Student: What is the starting design, and how does it sit on its target?

Tutor: It is a 90-residue minibinder against a tRNA (guanine(46)-N(7))-methyltransferase from Nitrososphaerota.

Target: MRKKIPFVPSPHDVVEKMLSIADPKPDELLIDLGSGDGRIVISAAKDYRCRSLGVEIEDTLIDHSMRRVQRLGLKNVKIVKADLYRFDPSNADIVTLYLLPETLRALKPKLLNLKRGARIICHDYKMPGLEPDEIYVVKSRTTGRNHLIYLYEID

Starting binder: QKNKKERYNMELKGKFKKDGTVKVKLKFYEGGKLKKKLKGTLSRKKFKKFFDEAIKLKTIINEYDIDIDEAAEMMMEVADNGELEIEDEQ

The two are predicted to dock like this:
């Protein structure tokens, strides 16, 4: 049966590549819209020492990710219960997304208004109607298939 | 990658430029070690074809044990030879 890619978490090796492309600095804030089990925000904080914020609406996923953050002693990670359509990401230096095209279309105006120097990293789905600044192909050992990563830089 | 099935790996990057071209980098690894790199600039149309062919090659390179030199030559042919450079990493 088919499980849509947006409903499956980004594989850990894809997350590693997304973060290497984003190259978060310690004084930067990464926001993951639809943070799931927190794997992106946790890895960013742990491996790059940046601040990170996960936006998630499902209580079960929030509880899971918060327990992991607490267990790892990470003080630079926050998980917020919020509707990603209404959340204001304007403070972000980096925004990561693994969302369906229609959701990306709805978020596009907010994302393009991020501060100068911000970057947007999309897994598998590009922003509709917008040419990326860079595209990468990564084969995941977890899924056995190729994944696309799109980079958009805000001027 | 201790899995014998994945002897070779390819990584593709494209950077889209305002002038209508794409700066391309395609890296070939054997056993996790970078062995060969193709780089250059392609039109968007040629990049689309190059990207599609790179995905196809990436899918079969391990199944058919395609030699990295051979793989690089195949991708150079897709780019019409004159727009990319090969760099050996030894």
């Amino acid at each position: 049966m088919r499980k849509k890619i947006p409903f499956v978490p980004s594989p850990h090796d894809v997350v590693e590549k997304m973060l290497s492309i984003a190259d978060p600095k310690p004084d930067e804030l990464l926001i993951d819209l639809g943070s799931g089990d927190g794997r992106i925000v946790i890895s960013a904080a742990k491996d790059y020492r940046c601040r990170s914020l996960g936006v998630e609406i499902e209580d079960t996923l929030i509880d899971h990710s918060m327990r992991r953050v607490q267990r790892l002693g990470l003080k630079n990670v926050k998980i917020v219960k919020a509707d990603l359509y209404r959340f204001d990401p304007s403070n972000a230096d980096i925004v990561t997304l693994y969302l369906l095209p229609e959701t990306l279309r709805a978020l596009k105006p907010k994302l393009l208004n991020l501060k100068r120097g911000a970057r947007i990293i999309c897994h598998d789905y590009k922003m509709p109607g917008l040419e990326p600044d860079e595209i990468y192909v990564v084969k995941s050992r977890t899924t056995g298939r190729n994944h696309l990563i799109y980079l958009y830089e805000i001027d | 990658q201790k899995n014998k099935k994945e002897r070779y790996n390819m990584e593709l990057k494209g950077k889209f430029k305002k002038d209508g071209t794409v700066k391309v980098k395609l890296k070939f690894y054997e056993g996790g070690k970078l062995k060969k790199k193709l780089k250059g600039t392609l039109s968007r149309k040629k990049f689309k074809k190059f990207f599609d062919e790179a995905i196809k090659l990436k899918t079969i390179i391990n199944e058919y044990d395609i030699d990295i030199d051979e793989a690089a030559e195949m991708m150079m042919e897709v780019a019409d030879n004159g727009e990319l450079e090969i760099e050996d990493e030894q």

The binder's first strand pairs with a target strand through backbone hydrogen bonds to Asp133, Ile135 and Val137. Its first helix lies against the target's Ile135, Val137 and Leu148. All structures here, and all judgments of whether binding rises, falls or holds, are computed rather than measured.

Student: The first trial is E11L. The binder's Glu11, on the pairing strand, only grazes the target's Lys17 and Val137. What happens?

Tutor: Predicted affinity decreases, and no reliable pose emerges. Losing a negative charge near Lys17 may be the cause.

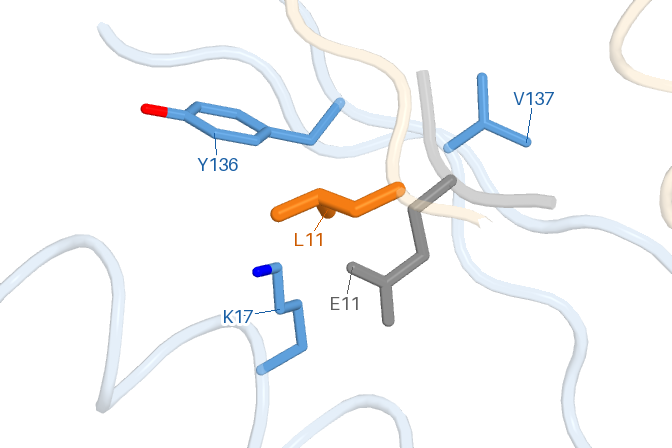
E11L beside target Lys17, Tyr136 and Val137, with the old side chain gray, the new one orange and target residues blue. In every panel, a dashed line is a polar contact in that particular model; the discussion ignores those that don't recur across predictions.

Student: And F16L? On the same strand, Phe16 rests against the target's Glu131, Pro132 and Ile135 and shares a backbone hydrogen bond with Asp133.

Tutor: The calculation strongly disfavors it and cannot place the binder with confidence. Leucine is hydrophobic too, but probably cannot cover this patch as a broad, flat ring does.

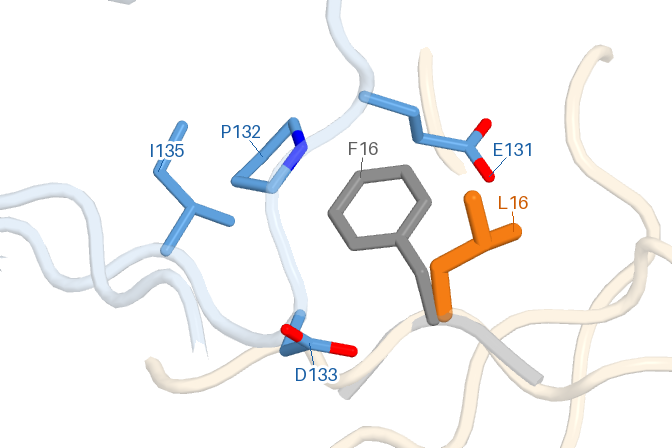
F16L overlaid on the reference pose, with target Glu131, Pro132, Asp133 and Ile135.

Student: What about R44E, where the helix's Arg44 lies against the target's Glu131 and forms a salt bridge?

Tutor: It is expected to reduce affinity sharply, and the pose becomes uncertain. Two facing carboxylates would presumably repel.

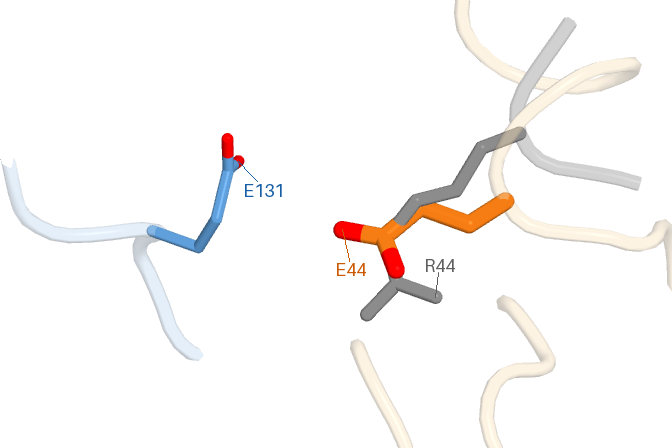
R44E with target Glu131.

Student: K15R changes a strand lysine that touches the target's Glu134. How does it fare?

Tutor: Predicted affinity is essentially unchanged. Arginine adds a salt bridge to Glu134, but exposed ion pairs often gain little over contact with water. The starting design remains the reference, our best so far.

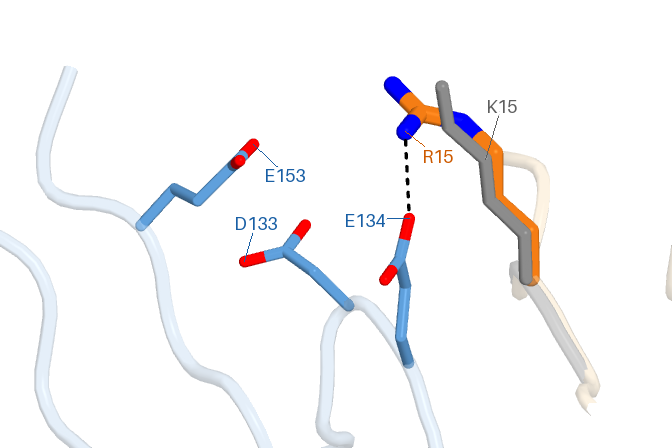
K15R with target Asp133, Glu134 and Glu153.

Student: What about L12I+L38V? Leu12 contacts the target's Val137 and hydrogen-bonds to its backbone, while Leu38, on the binder's third strand, has no lasting target contact.

Tutor: The pair is strongly favored by the calculation and becomes the reference. Ile12 keeps the same contacts and Val38 gains none. Both are beta-branched residues that suit strands, so they may steady the binder's sheet, but neither can be credited alone.

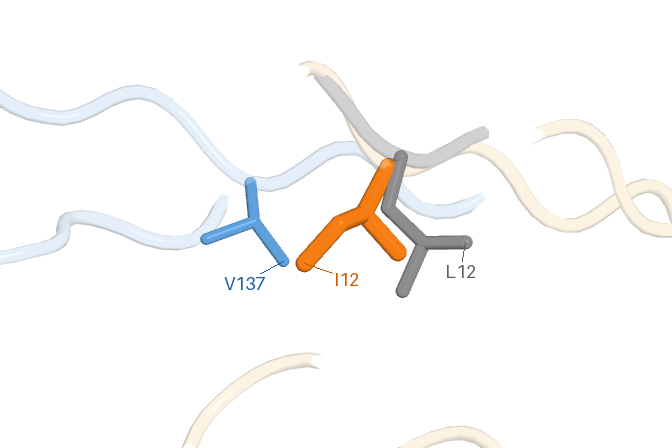
L12I with target Val137.

Student: Next is K58M, at a helix lysine touching the target's Val137, Lys139 and Asn146.

Tutor: This is expected to enhance affinity, and it is carried forward. Met58 contacts Val137, Val138 and Asn146. A flexible, uncharged chain likely suits the valines and removes a positive charge near Lys139.

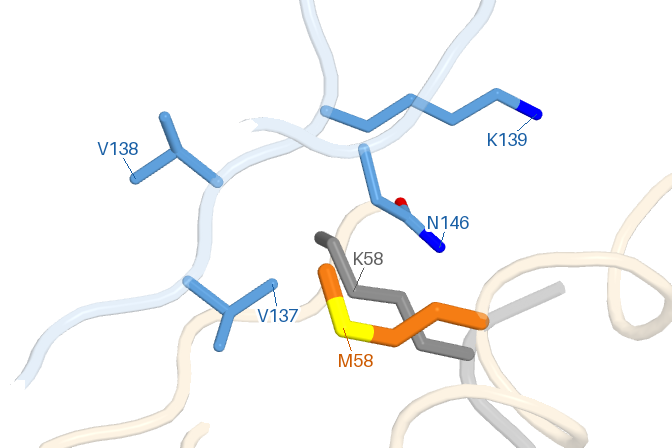
K58M with target Val137, Val138, Lys139 and Asn146.

Student: And E11S+R44K? In this reference, Glu11 forms a salt bridge with the target's Lys17 and touches Val138, while Arg44 still pairs with Glu131.

Tutor: Together they are computed to be unfavorable. Ser11 loses both contacts and merely brushes Val137. Lys44 keeps the salt bridge but not the packing. Either loss could be responsible.

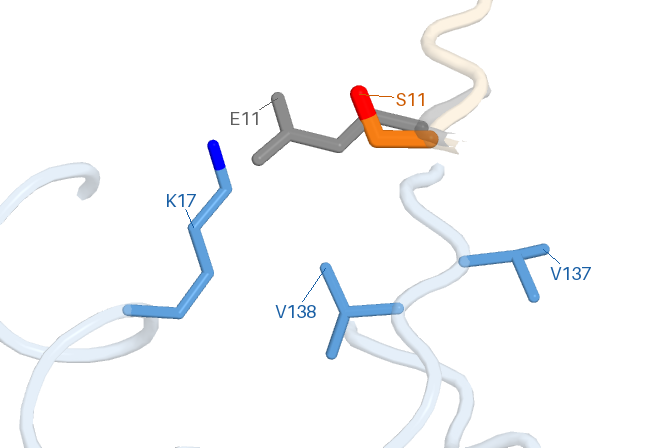
E11S with target Lys17, Val137 and Val138.

Student: How about E6G, at a loop glutamate that pairs with the target's Lys139?

Tutor: The calculation is indifferent. Gly6 gives up that salt bridge and makes a backbone hydrogen bond to the target's Arg141. The bridge seems dispensable, but the reference keeps Glu6.

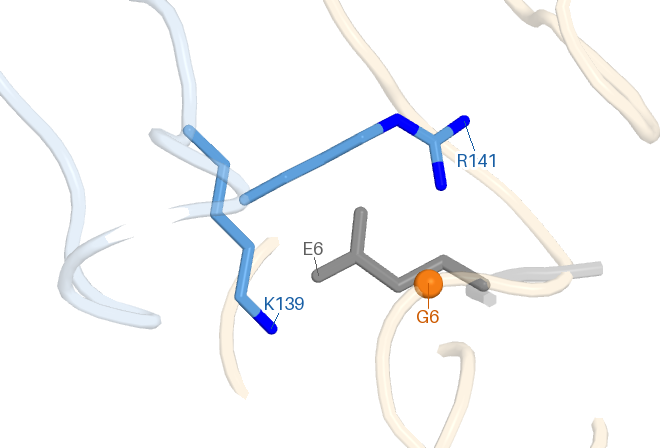
E6G with target Lys139 and Arg141.

Student: What does F16S do, replacing the ring that lies on the target's Glu131, Pro132 and Ile135?

Tutor: Predicted affinity decreases steeply, with no dependable pose. Serine is small and polar, so it probably leaves that surface uncovered.

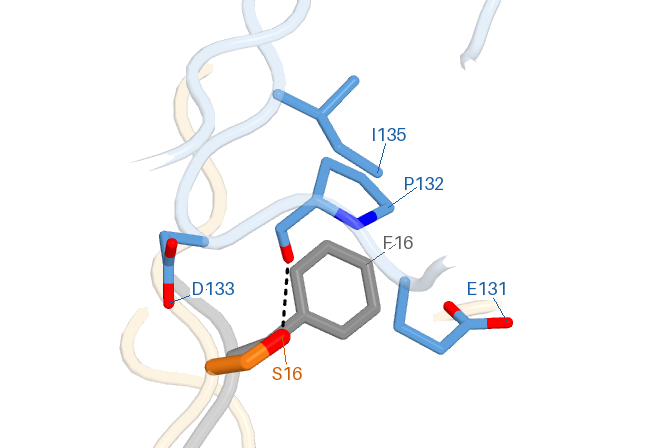
F16S with target Glu131, Pro132, Asp133 and Ile135.

Student: Then M10A+F51E. Met10 on the strand skims the target's Val137, and Phe51 on the helix sits against Ile135, Val137 and Leu148.

Tutor: The pair is computed to be about neutral and is not kept. Ala10 grazes Val137 and Lys139, Glu51 hardly reaches the three hydrophobic residues, and the binder's Glu6 loses its salt bridge. The contacts don't explain why this is tolerated.

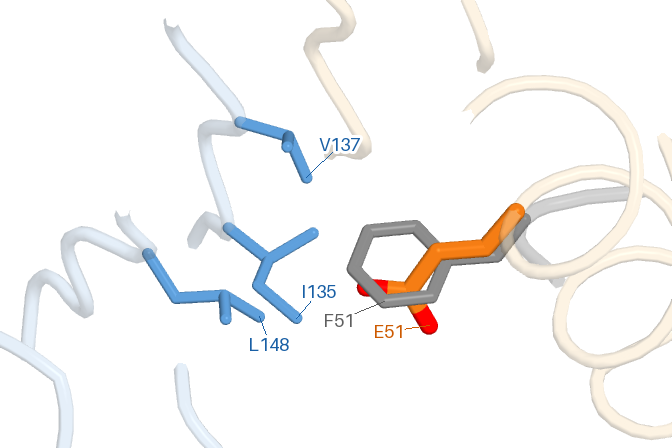
F51E with target Ile135, Val137 and Leu148.

Student: What of F16M+M58L? Phe16 covers the target's Glu131, Pro132 and Ile135, and Met58 meets Val137, Val138 and Asn146.

Tutor: That combination is expected to hurt badly. Met16 keeps Glu131, Ile135 and the backbone bond to Asp133, but loses Pro132. Leu58 leaves both valines and touches Lys139 and Asn146. The earlier substitutions make the missing ring a suspect, though both may contribute.

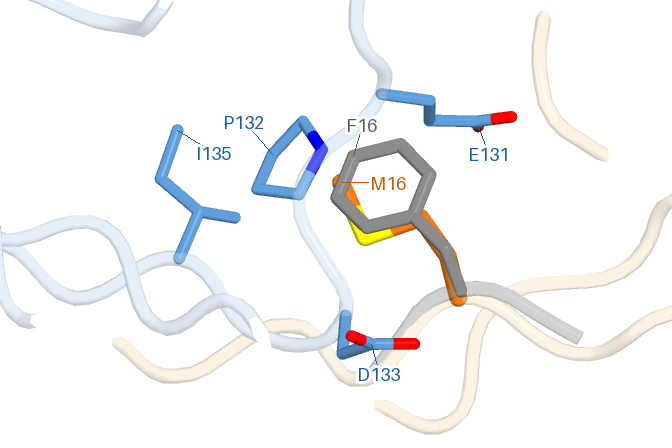
F16M with target Glu131, Pro132, Asp133 and Ile135.

Student: And I55M, where the helix's Ile55 leans on the target's Val137?

Tutor: Predicted affinity holds about level. Met55 keeps Val137 and also reaches Asn146, which apparently adds little, so Ile55 stays.

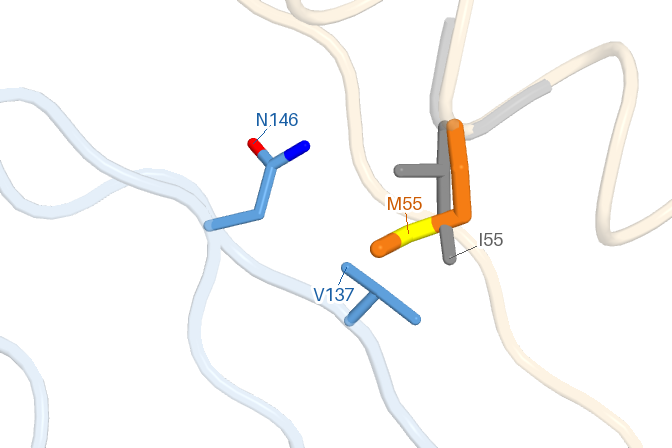
I55M with target Val137 and Asn146.

Student: K5E reverses the charge of a loop residue with no persistent target contact. What follows?

Tutor: It is expected neither to help nor to hurt. Glu5 has no stable partner either, which probably explains the result, and it is not adopted.

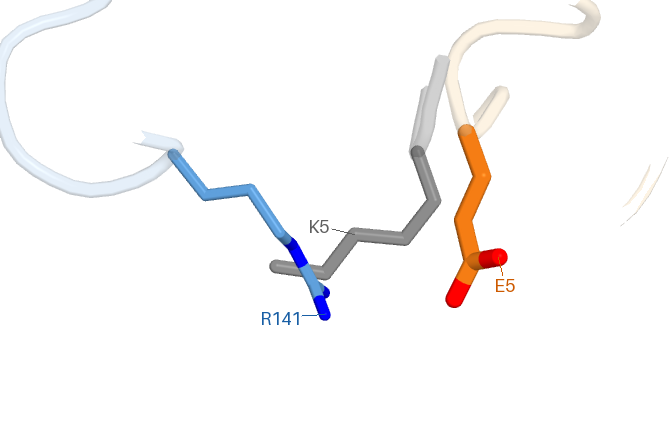
K5E with target Arg141.

Student: What about G14A? Gly14, in the pairing strand, makes a backbone hydrogen bond with the target's Ile135.

Tutor: Predicted affinity increases, making this the new reference. Ala14 keeps the bond, while the binder's Lys13 loses its salt bridge to Glu134 and its Phe47 loses contact with Ile135. Those changes don't explain a gain, but alanine may make the strand less flexible than glycine does.

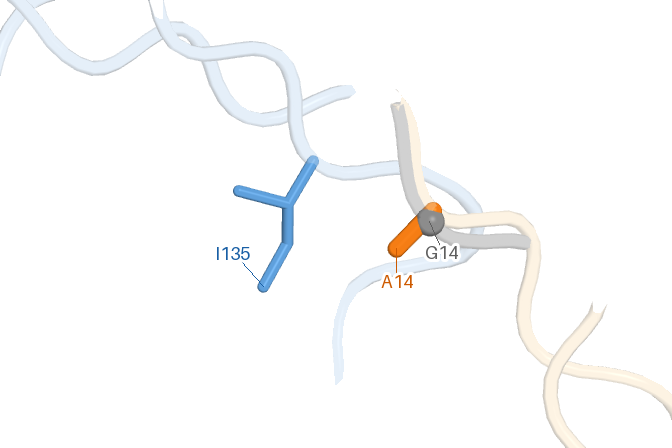
G14A with target Ile135.

Student: How does I55L do, again at the helix residue against the target's Val137?

Tutor: The calculation finds no real difference, so the reference stands. Leu55 touches Val137 too, suggesting that several hydrophobic shapes fit here.

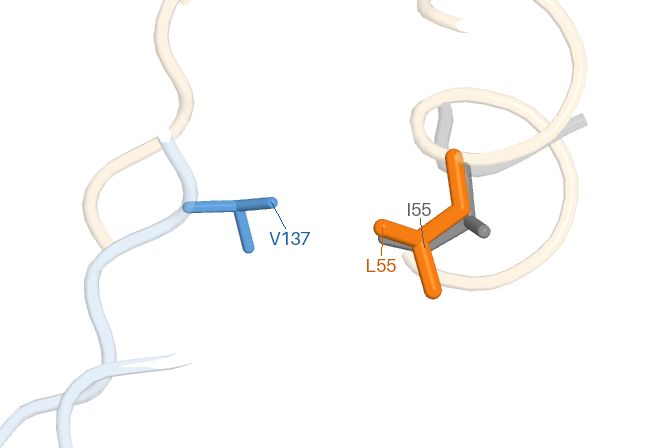
I55L with target Val137.

Student: And E11Q+F16E? Glu11 engages the target's Lys17 and Val138, and Phe16 now lies on Glu131, Pro132, Asp133 and Ile135.

Tutor: The pair is heavily disfavored by the calculation, which finds no trustworthy pose. Gln11 lacks the charge for a salt bridge, and Glu16 would put an acid near two target acids. Both plausibly contribute.

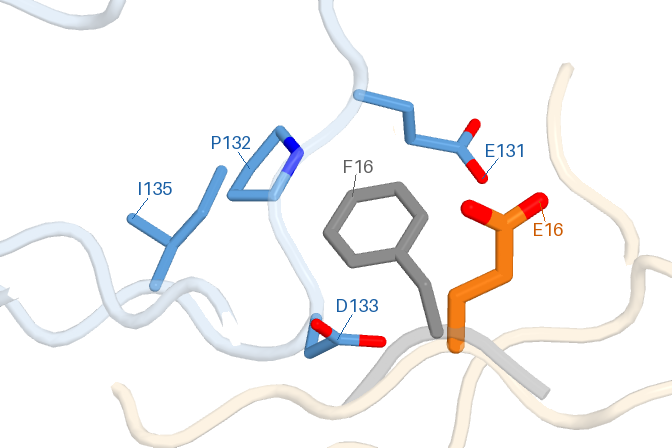
F16E overlaid on the reference pose, with target Glu131, Pro132, Asp133 and Ile135.

Student: Which design comes out best?

Tutor: The one carrying L12I+G14A+L38V+K58M. Its predicted affinity is far above the start's, and its interface is modelled with confidence.

Final binder: QKNKKERYNMEIKAKFKKDGTVKVKLKFYEGGKLKKKVKGTLSRKKFKKFFDEAIKLMTIINEYDIDIDEAAEMMMEVADNGELEIEDEQ

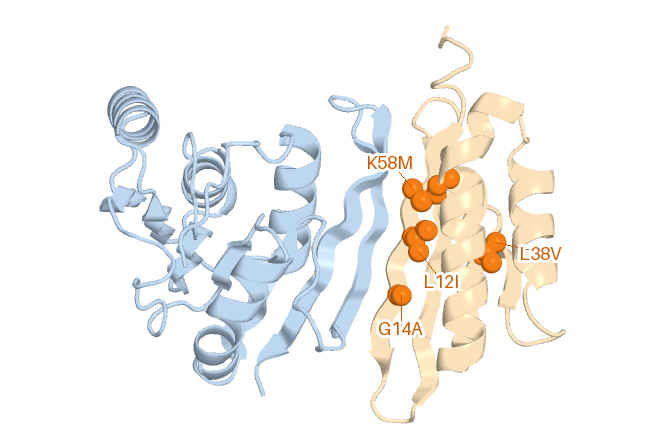
The final complex, with the target pale blue, the binder pale orange and side chains that differ from the start as orange spheres.

Student: So what does this target want from a binder?

Tutor: The predictions favor a strand whose residues 12, 14 and 16 pair with the backbone of the target's Val137, Ile135 and Asp133. They prefer alanine to glycine at 14, and Ile12 together with Val38. They also favor Phe16 over the patch around the target's Pro132, Arg44 facing Glu131, Glu11 near Lys17, and Met58 against Val137 and Val138.

Binder position 55 accepts isoleucine, leucine or methionine, and the substitutions tried at 5, 6 and 15 matter little. Phe51 covers a hydrophobic patch, yet its replacement is tolerated alongside M10A. The predictions warn against losing the ring at 16, placing an acid at 44, or removing the negative charge at 11.